Side-chain requirements of a nanobody against a bacterial quinol monooxygenase

The site on this bacterial quinol monooxygenase posed a problem of mixed chemistry. It spanned helices, loops and a strand, with small aliphatic side chains lying among polar ones and backbone groups. A binder had to cover the nonpolar patches without depriving the polar groups of hydrogen-bonding partners.

The target sequence was: MIHVVATVELNPGTREAFLAEFNKLVPTVLAEVGCVSYTPTIDFEPAIPGQTAMGPDRVVVVEQWQSIENLAAHGAAPHMKAYRQAVKPYVRGMELRILQAA

The starting design, a 121-residue nanobody (VHH), was: QVQLVESGGGLVQAGGSLRLSCAASGFTLSNYANHWYRQAPGKEREWVAAITRSGDATHYADSVKGRFTISRDNAKNTVYLQMNSLKPEDTAVYYCNVMRISLSGEETNYWGQGTQVTVSS

Residues are numbered sequentially along each chain, not by an antibody scheme. All structures and binding effects described here were computed, and experiments would be needed to confirm them. Each candidate was made from the current lead, initially the starting design, and compared with it.

(1) The first candidate carried A33F in CDR1, where the binder's alanine had packed against the target's helical A31. The mutation was predicted to render the binder far less sticky toward the target. No reliable bound arrangement emerged, which suggested that a phenyl ring could not fit where a methyl group had met the helix.

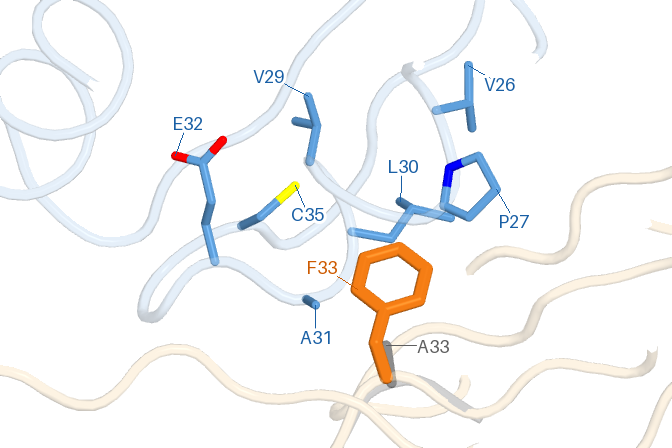
A33F with the two designs superimposed near target P27, L30, A31 and E32, showing the old side chain in gray, the new one in orange and target residues in blue. Here and below, any dashes link polar atoms that lie close in one sampled model; a bond that most other predictions lack is treated as absent in the text.

(2) R100T replaced a CDR3 arginine that had rested against V33 in a target loop. Predicted binding was sharply down relative to the current lead, and the complex could not be modelled with confidence. Arginine's long aliphatic stem may have supplied a contact that the short, branched threonine could not reproduce.

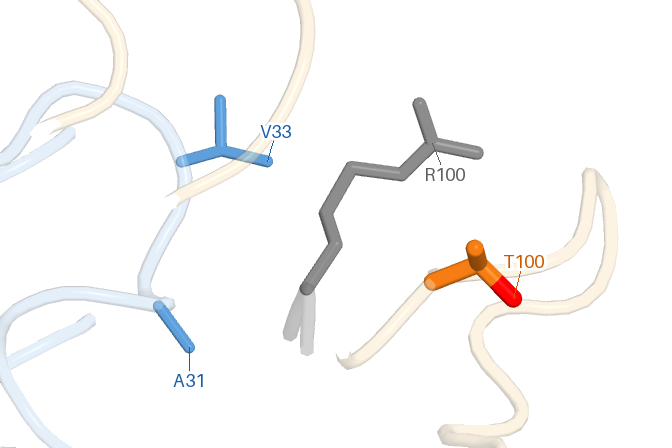
R100T with the two designs superimposed, beside target A31 and V33.

(3) A33L put leucine in place of the CDR1 alanine that contacted target A31. The calculations placed this candidate far below the current lead and gave it no dependable pose. Leucine is nonpolar like alanine and smaller than phenylalanine, yet it was probably still too large for the space.

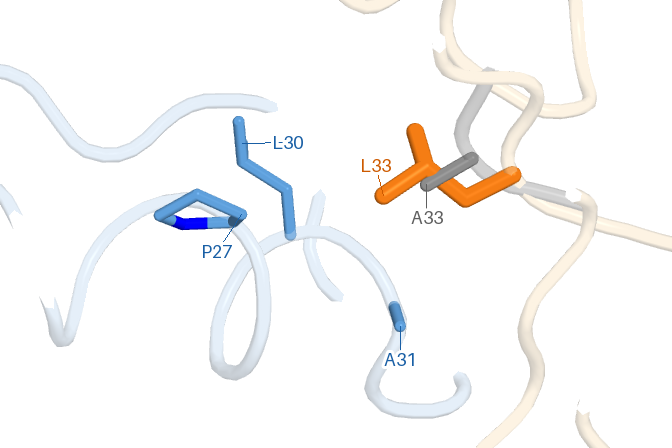
A33L in close-up with target P27, L30 and A31.

(4) H59N altered a CDR2 histidine that had packed against target L30, Y38 and T39. Versus the current lead, the variant was predicted to bind about equally well. The asparagine kept L30, reached V26 and formed a hydrogen bond to the backbone of Y38. These gains plausibly offset the lost ring packing, and the mutation was not retained.

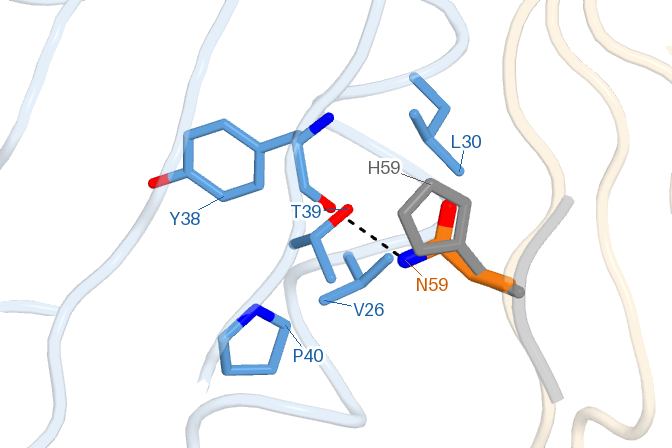
H59N among target V26, L30, Y38, T39 and P40.

(5) I101R changed a CDR3 isoleucine that had packed against target T28, A31 and E32 while its backbone hydrogen-bonded to those of A31 and V33. The computed effect on binding was strongly negative, and no convincing complex was obtained. Although target E32 offered an opposite charge, the position seemed to need compact nonpolar packing, which may also have held the backbone bonds in register.

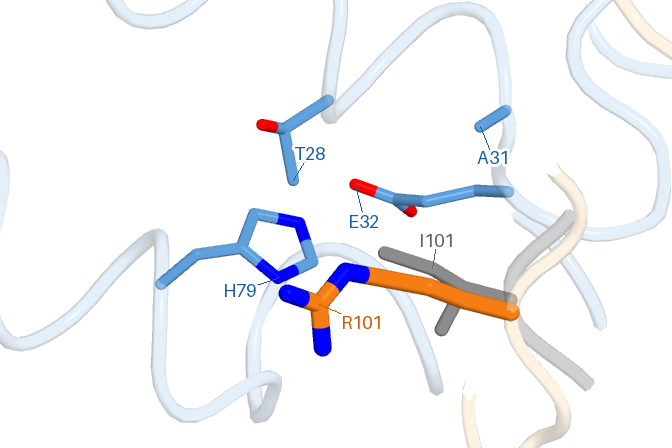
I101R alongside target T28, A31, E32 and H79.

(6) S54W introduced tryptophan at a CDR2 serine that had no persistent contact with the target. One would expect this variant, from the modelling, to bind about as tightly as the current lead. The indole lay against target E32, V33, G34 and Q66 and hydrogen-bonded to Q66, while binder H59 lost its packing on Y38. The added surface apparently brought no net benefit, and serine was kept.

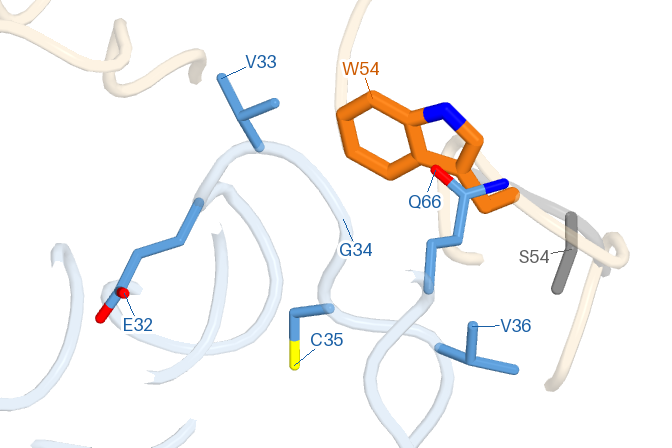
S54W with target residues E32 through V36 and Q66.

(7) A50P modified a CDR2 alanine that had only grazed target L30. In the predictions, proline left the binder much less inclined to hold the target, and its placement became uncertain. So faint a contact hardly explained the loss. More likely, proline's constrained ring and missing amide hydrogen disturbed the binder's own backbone.

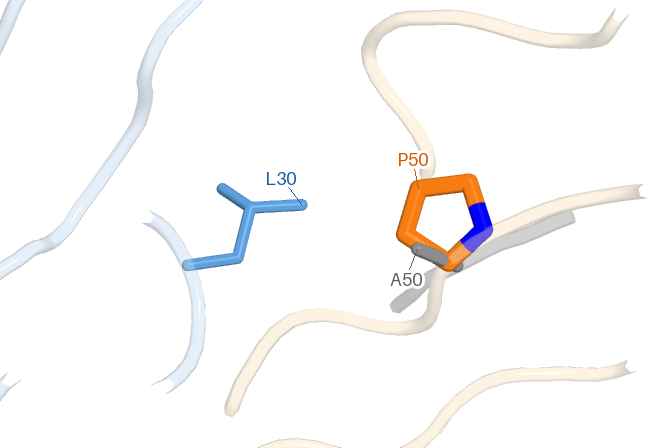
A50P with the two designs superimposed, next to target L30.

(8) T52W enlarged a CDR2 threonine that had been in marginal contact with target L30 and V36. Computed binding fell steeply against the current lead, with no trustworthy pose. Light contact had evidently not implied much spare room, and the indole probably crowded the gap between the two proteins.

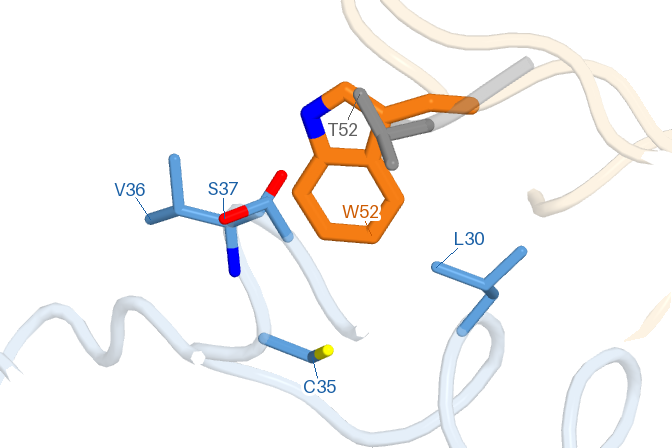
T52W in close-up with target L30, C35, V36 and S37.

(9) A57I replaced a CDR2 alanine that had brushed V36 and S37 on the target strand. Modelling put the candidate roughly level with the current lead. The isoleucine packed against S37, but a small polar neighbour presumably offered little hydrophobic reward. Alanine remained in place.

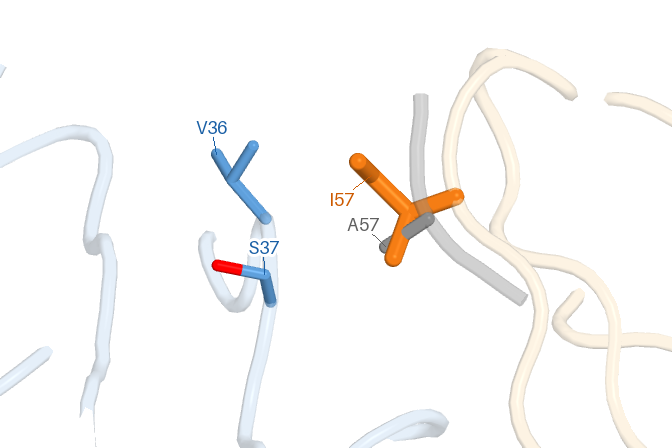
A57I beside target V36 and S37.

(10) M99T shortened a CDR3 methionine that had lain against T28 and A31 of the target helix. Compared with the current lead, the variant was predicted to bind far worse, and no well-supported complex was found. Threonine probably lacked the reach and flexibility to cover the same two residues.

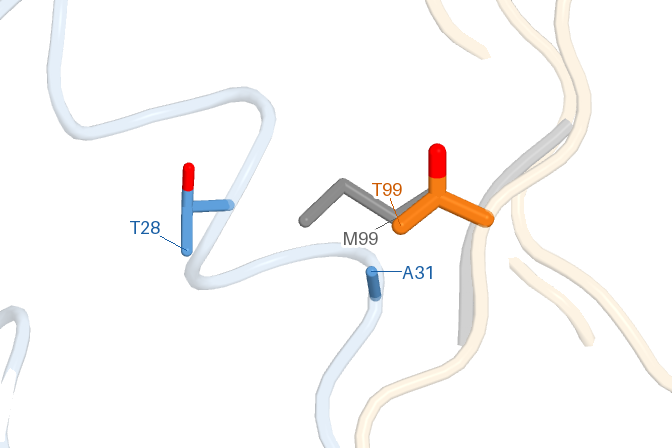
M99T with target T28 and A31.

(11) A33N placed a polar amide at the CDR1 alanine facing target A31. The predicted effect on binding was severely negative, and the binder again had no credible pose. Aromatic, aliphatic and polar replacements had now fared alike. All were larger than alanine, so lack of space was the simplest common explanation.

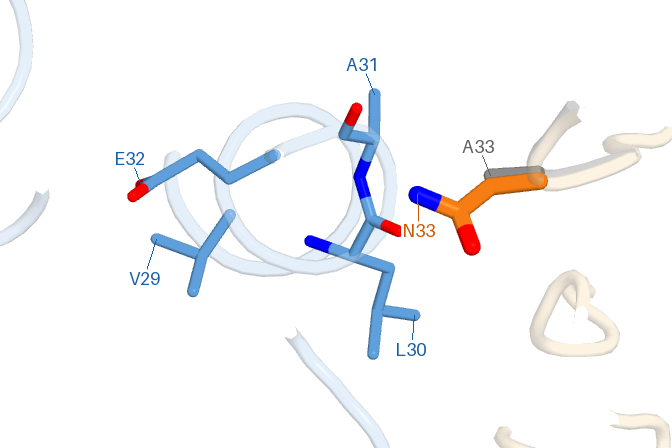
A33N with the two designs superimposed, near target V29, L30, A31 and E32.

(12) S102V exchanged a CDR3 serine that had scarcely touched target V33. The variant would be expected to bind more weakly than the current lead. Valine made the same marginal contact, so the interface did not account for the decline, although branching might have altered the loop's preferred shape.

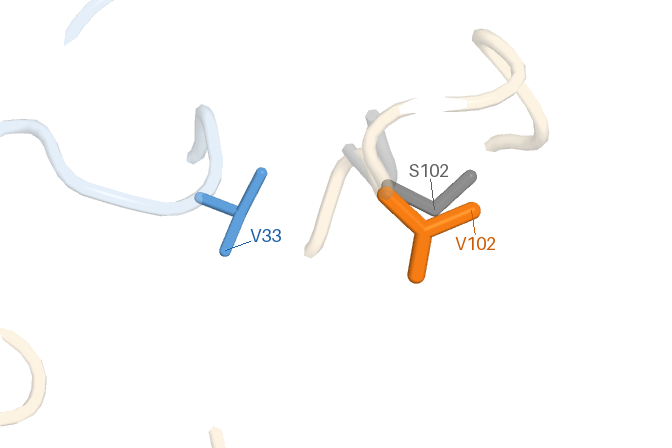
S102V next to target V33.

(13) M99A reduced to a methyl group the CDR3 methionine that covered target T28 and A31. The mutation was computed to make the binder less sticky, though the drop was smaller than with threonine. The pose was again unreliable. Both results were consistent with a need for a long side chain to reach the helix.

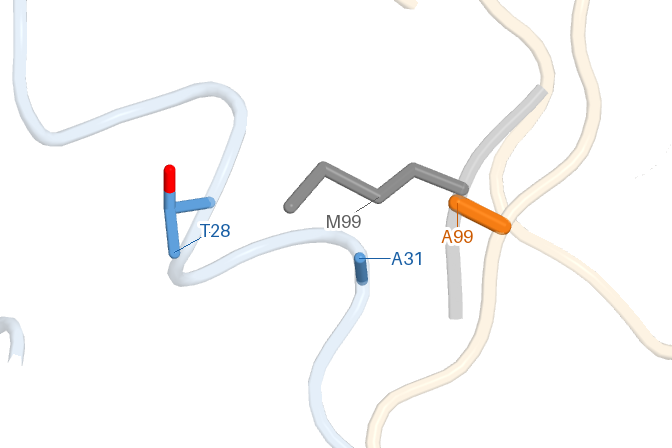
M99A in close-up with target T28 and A31.

(14) G55L added a side chain at a CDR2 glycine that had made no steady contact with the target. Predicted binding was up by a large margin, and this candidate became the current lead. The leucine packed against target V36. Binder S54 now packed on G34 and hydrogen-bonded to both its backbone and Q66, while binder H59 lost its contact with Y38. The new nonpolar contact probably seated CDR2 so that the neighbouring serine could find polar partners.

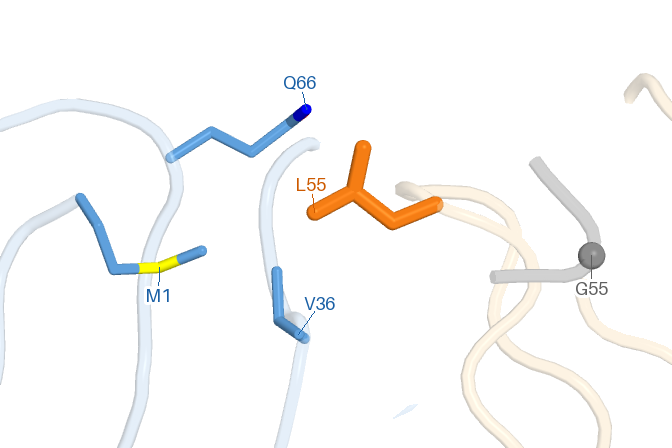
G55L with the two designs superimposed, among target M1, V36 and Q66.

(15) A57S gave a hydroxyl to the CDR2 alanine, which in the G55L design packed against target V36. The computed comparison placed it about level with the current lead, and it was not carried forward. Serine exchanged the packing for a hydrogen bond to the V36 backbone, apparently an even trade. Together with the isoleucine result, this suggested a tolerant position.

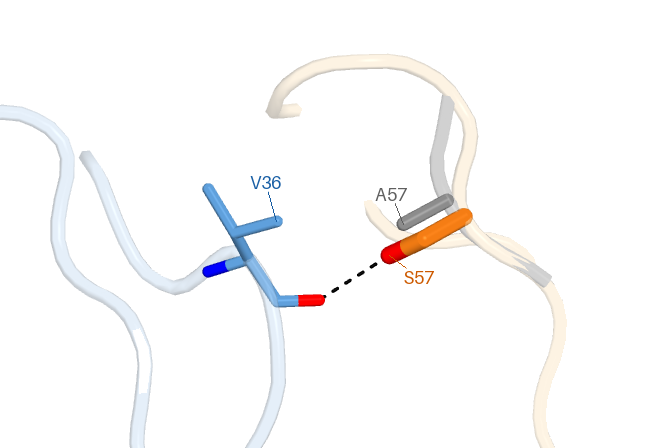
A57S beside target V36.

(16) R53E reversed the charge of a CDR2 arginine that had only skimmed target L30 and V33. Versus the current lead, the variant was predicted to bind far better, and it took over as lead with G55L retained. The glutamate made just a glancing contact with target G34. Elsewhere, binder R100 regained packing on V33, and binder framework residue Y37 lost its contact with target P27. These small shifts did not explain so large a gain. Removing an awkwardly placed arginine or changing the binder's local charge may have helped, but no salt bridge to the target appeared.

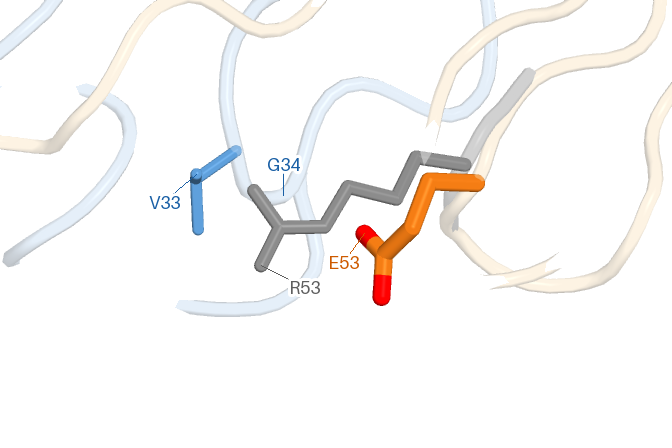
R53E with target V33 and G34.

(17) H59N was tested on the G55L+R53E design, in which the histidine packed against target L30 and S37 and hydrogen-bonded to the backbone of V36. Its predicted effect on binding was negative. Asparagine kept only the L30 contact, although binder framework residues Y37 and W47 gained packing on target P27 and L30, respectively. The same mutation had been neutral when it supplied a new backbone hydrogen bond. Here it removed one, which probably explained the difference.

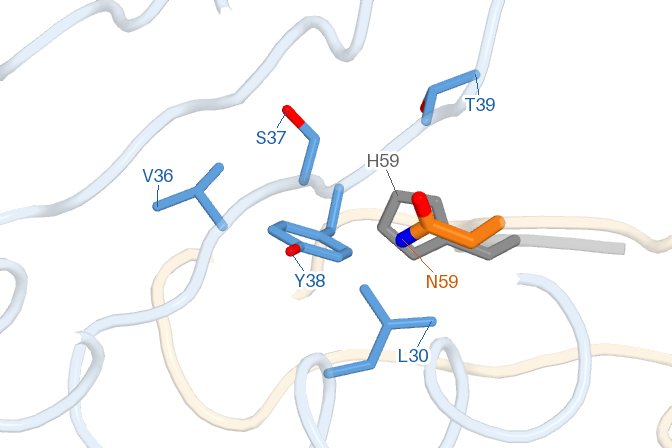
H59N among target L30, V36, S37, Y38 and T39.

(18) S54M replaced the CDR2 serine that now packed against target G34 and Q66 and hydrogen-bonded to Q66 and the G34 backbone. One would expect this variant to hold the target less tightly than the current lead. Methionine packed on G34, V36 and Q66 but formed neither hydrogen bond, and the extra nonpolar contact seemingly failed to compensate. The earlier tryptophan had perhaps been tolerated because serine had no such bonds to lose at that stage.

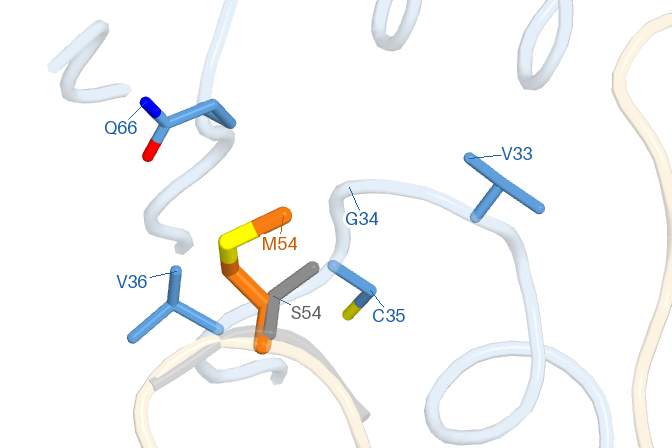
S54M with target residues V33 through V36 and Q66.

(19) L103W enlarged a CDR3 leucine that had packed against target V33 and the helical A73. In the calculations, the mutation made the binder less sticky toward the target. Tryptophan kept V33 but left A73 for E69 and N70. Those more polar neighbours probably suited the ring less well than the aliphatic pair had suited leucine.

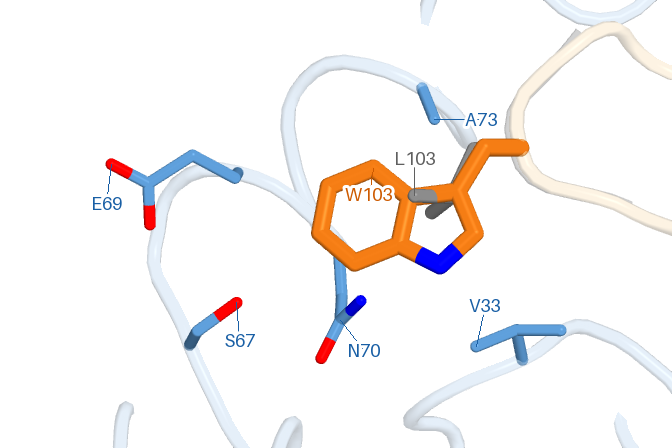
L103W among target V33, S67, E69, N70 and A73.

The best design overall was R53E+G55L, which was predicted to bind far better than the starting nanobody and had a confidently modelled interface.

Its sequence was: QVQLVESGGGLVQAGGSLRLSCAASGFTLSNYANHWYRQAPGKEREWVAAITESLDATHYADSVKGRFTISRDNAKNTVYLQMNSLKPEDTAVYYCNVMRISLSGEETNYWGQGTQVTVSS

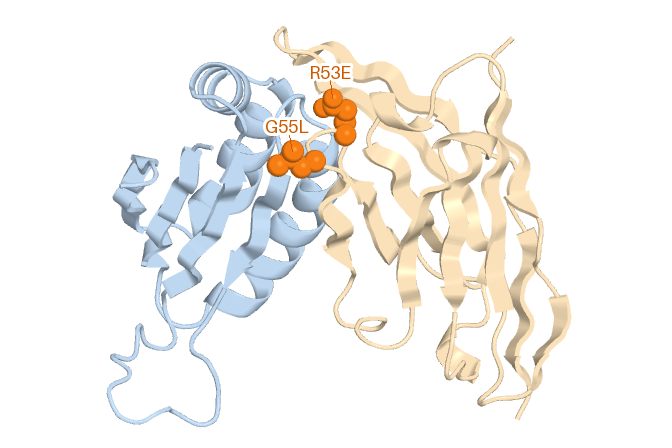
The whole final complex, with the target in pale blue, the binder in pale orange and the side chains that differ from the start as orange spheres.

Taken together, the predictions favored a close fit over the target helix from P27 to A31 and the loop that follows it. That fit relied on a very small side chain at binder position 33, a long, flexible one such as methionine at 99, and a nonpolar isoleucine at 101, whose backbone paired with target A31 and V33. Binder R100 and L103 covered target V33 and were preferred to the replacements tried. Binder H35 and W47 packed on target P27, with H35 also bonding to its backbone, but neither was varied.

In CDR2, the predictions favored leucine at 55 against target V36, a small hydrogen-bonding serine at 54 for target G34 and Q66, and histidine at 59 along the target strand. Glutamate was preferred to arginine at 53 for reasons that remained unclear, and position 57 accepted either isoleucine or serine without benefit. The changes to avoid were added bulk at binder positions 33, 52 and 103, proline at 50, short side chains at 99 and 100, arginine at 101, valine at 102, and the loss of established hydrogen bonds at 54 and 59.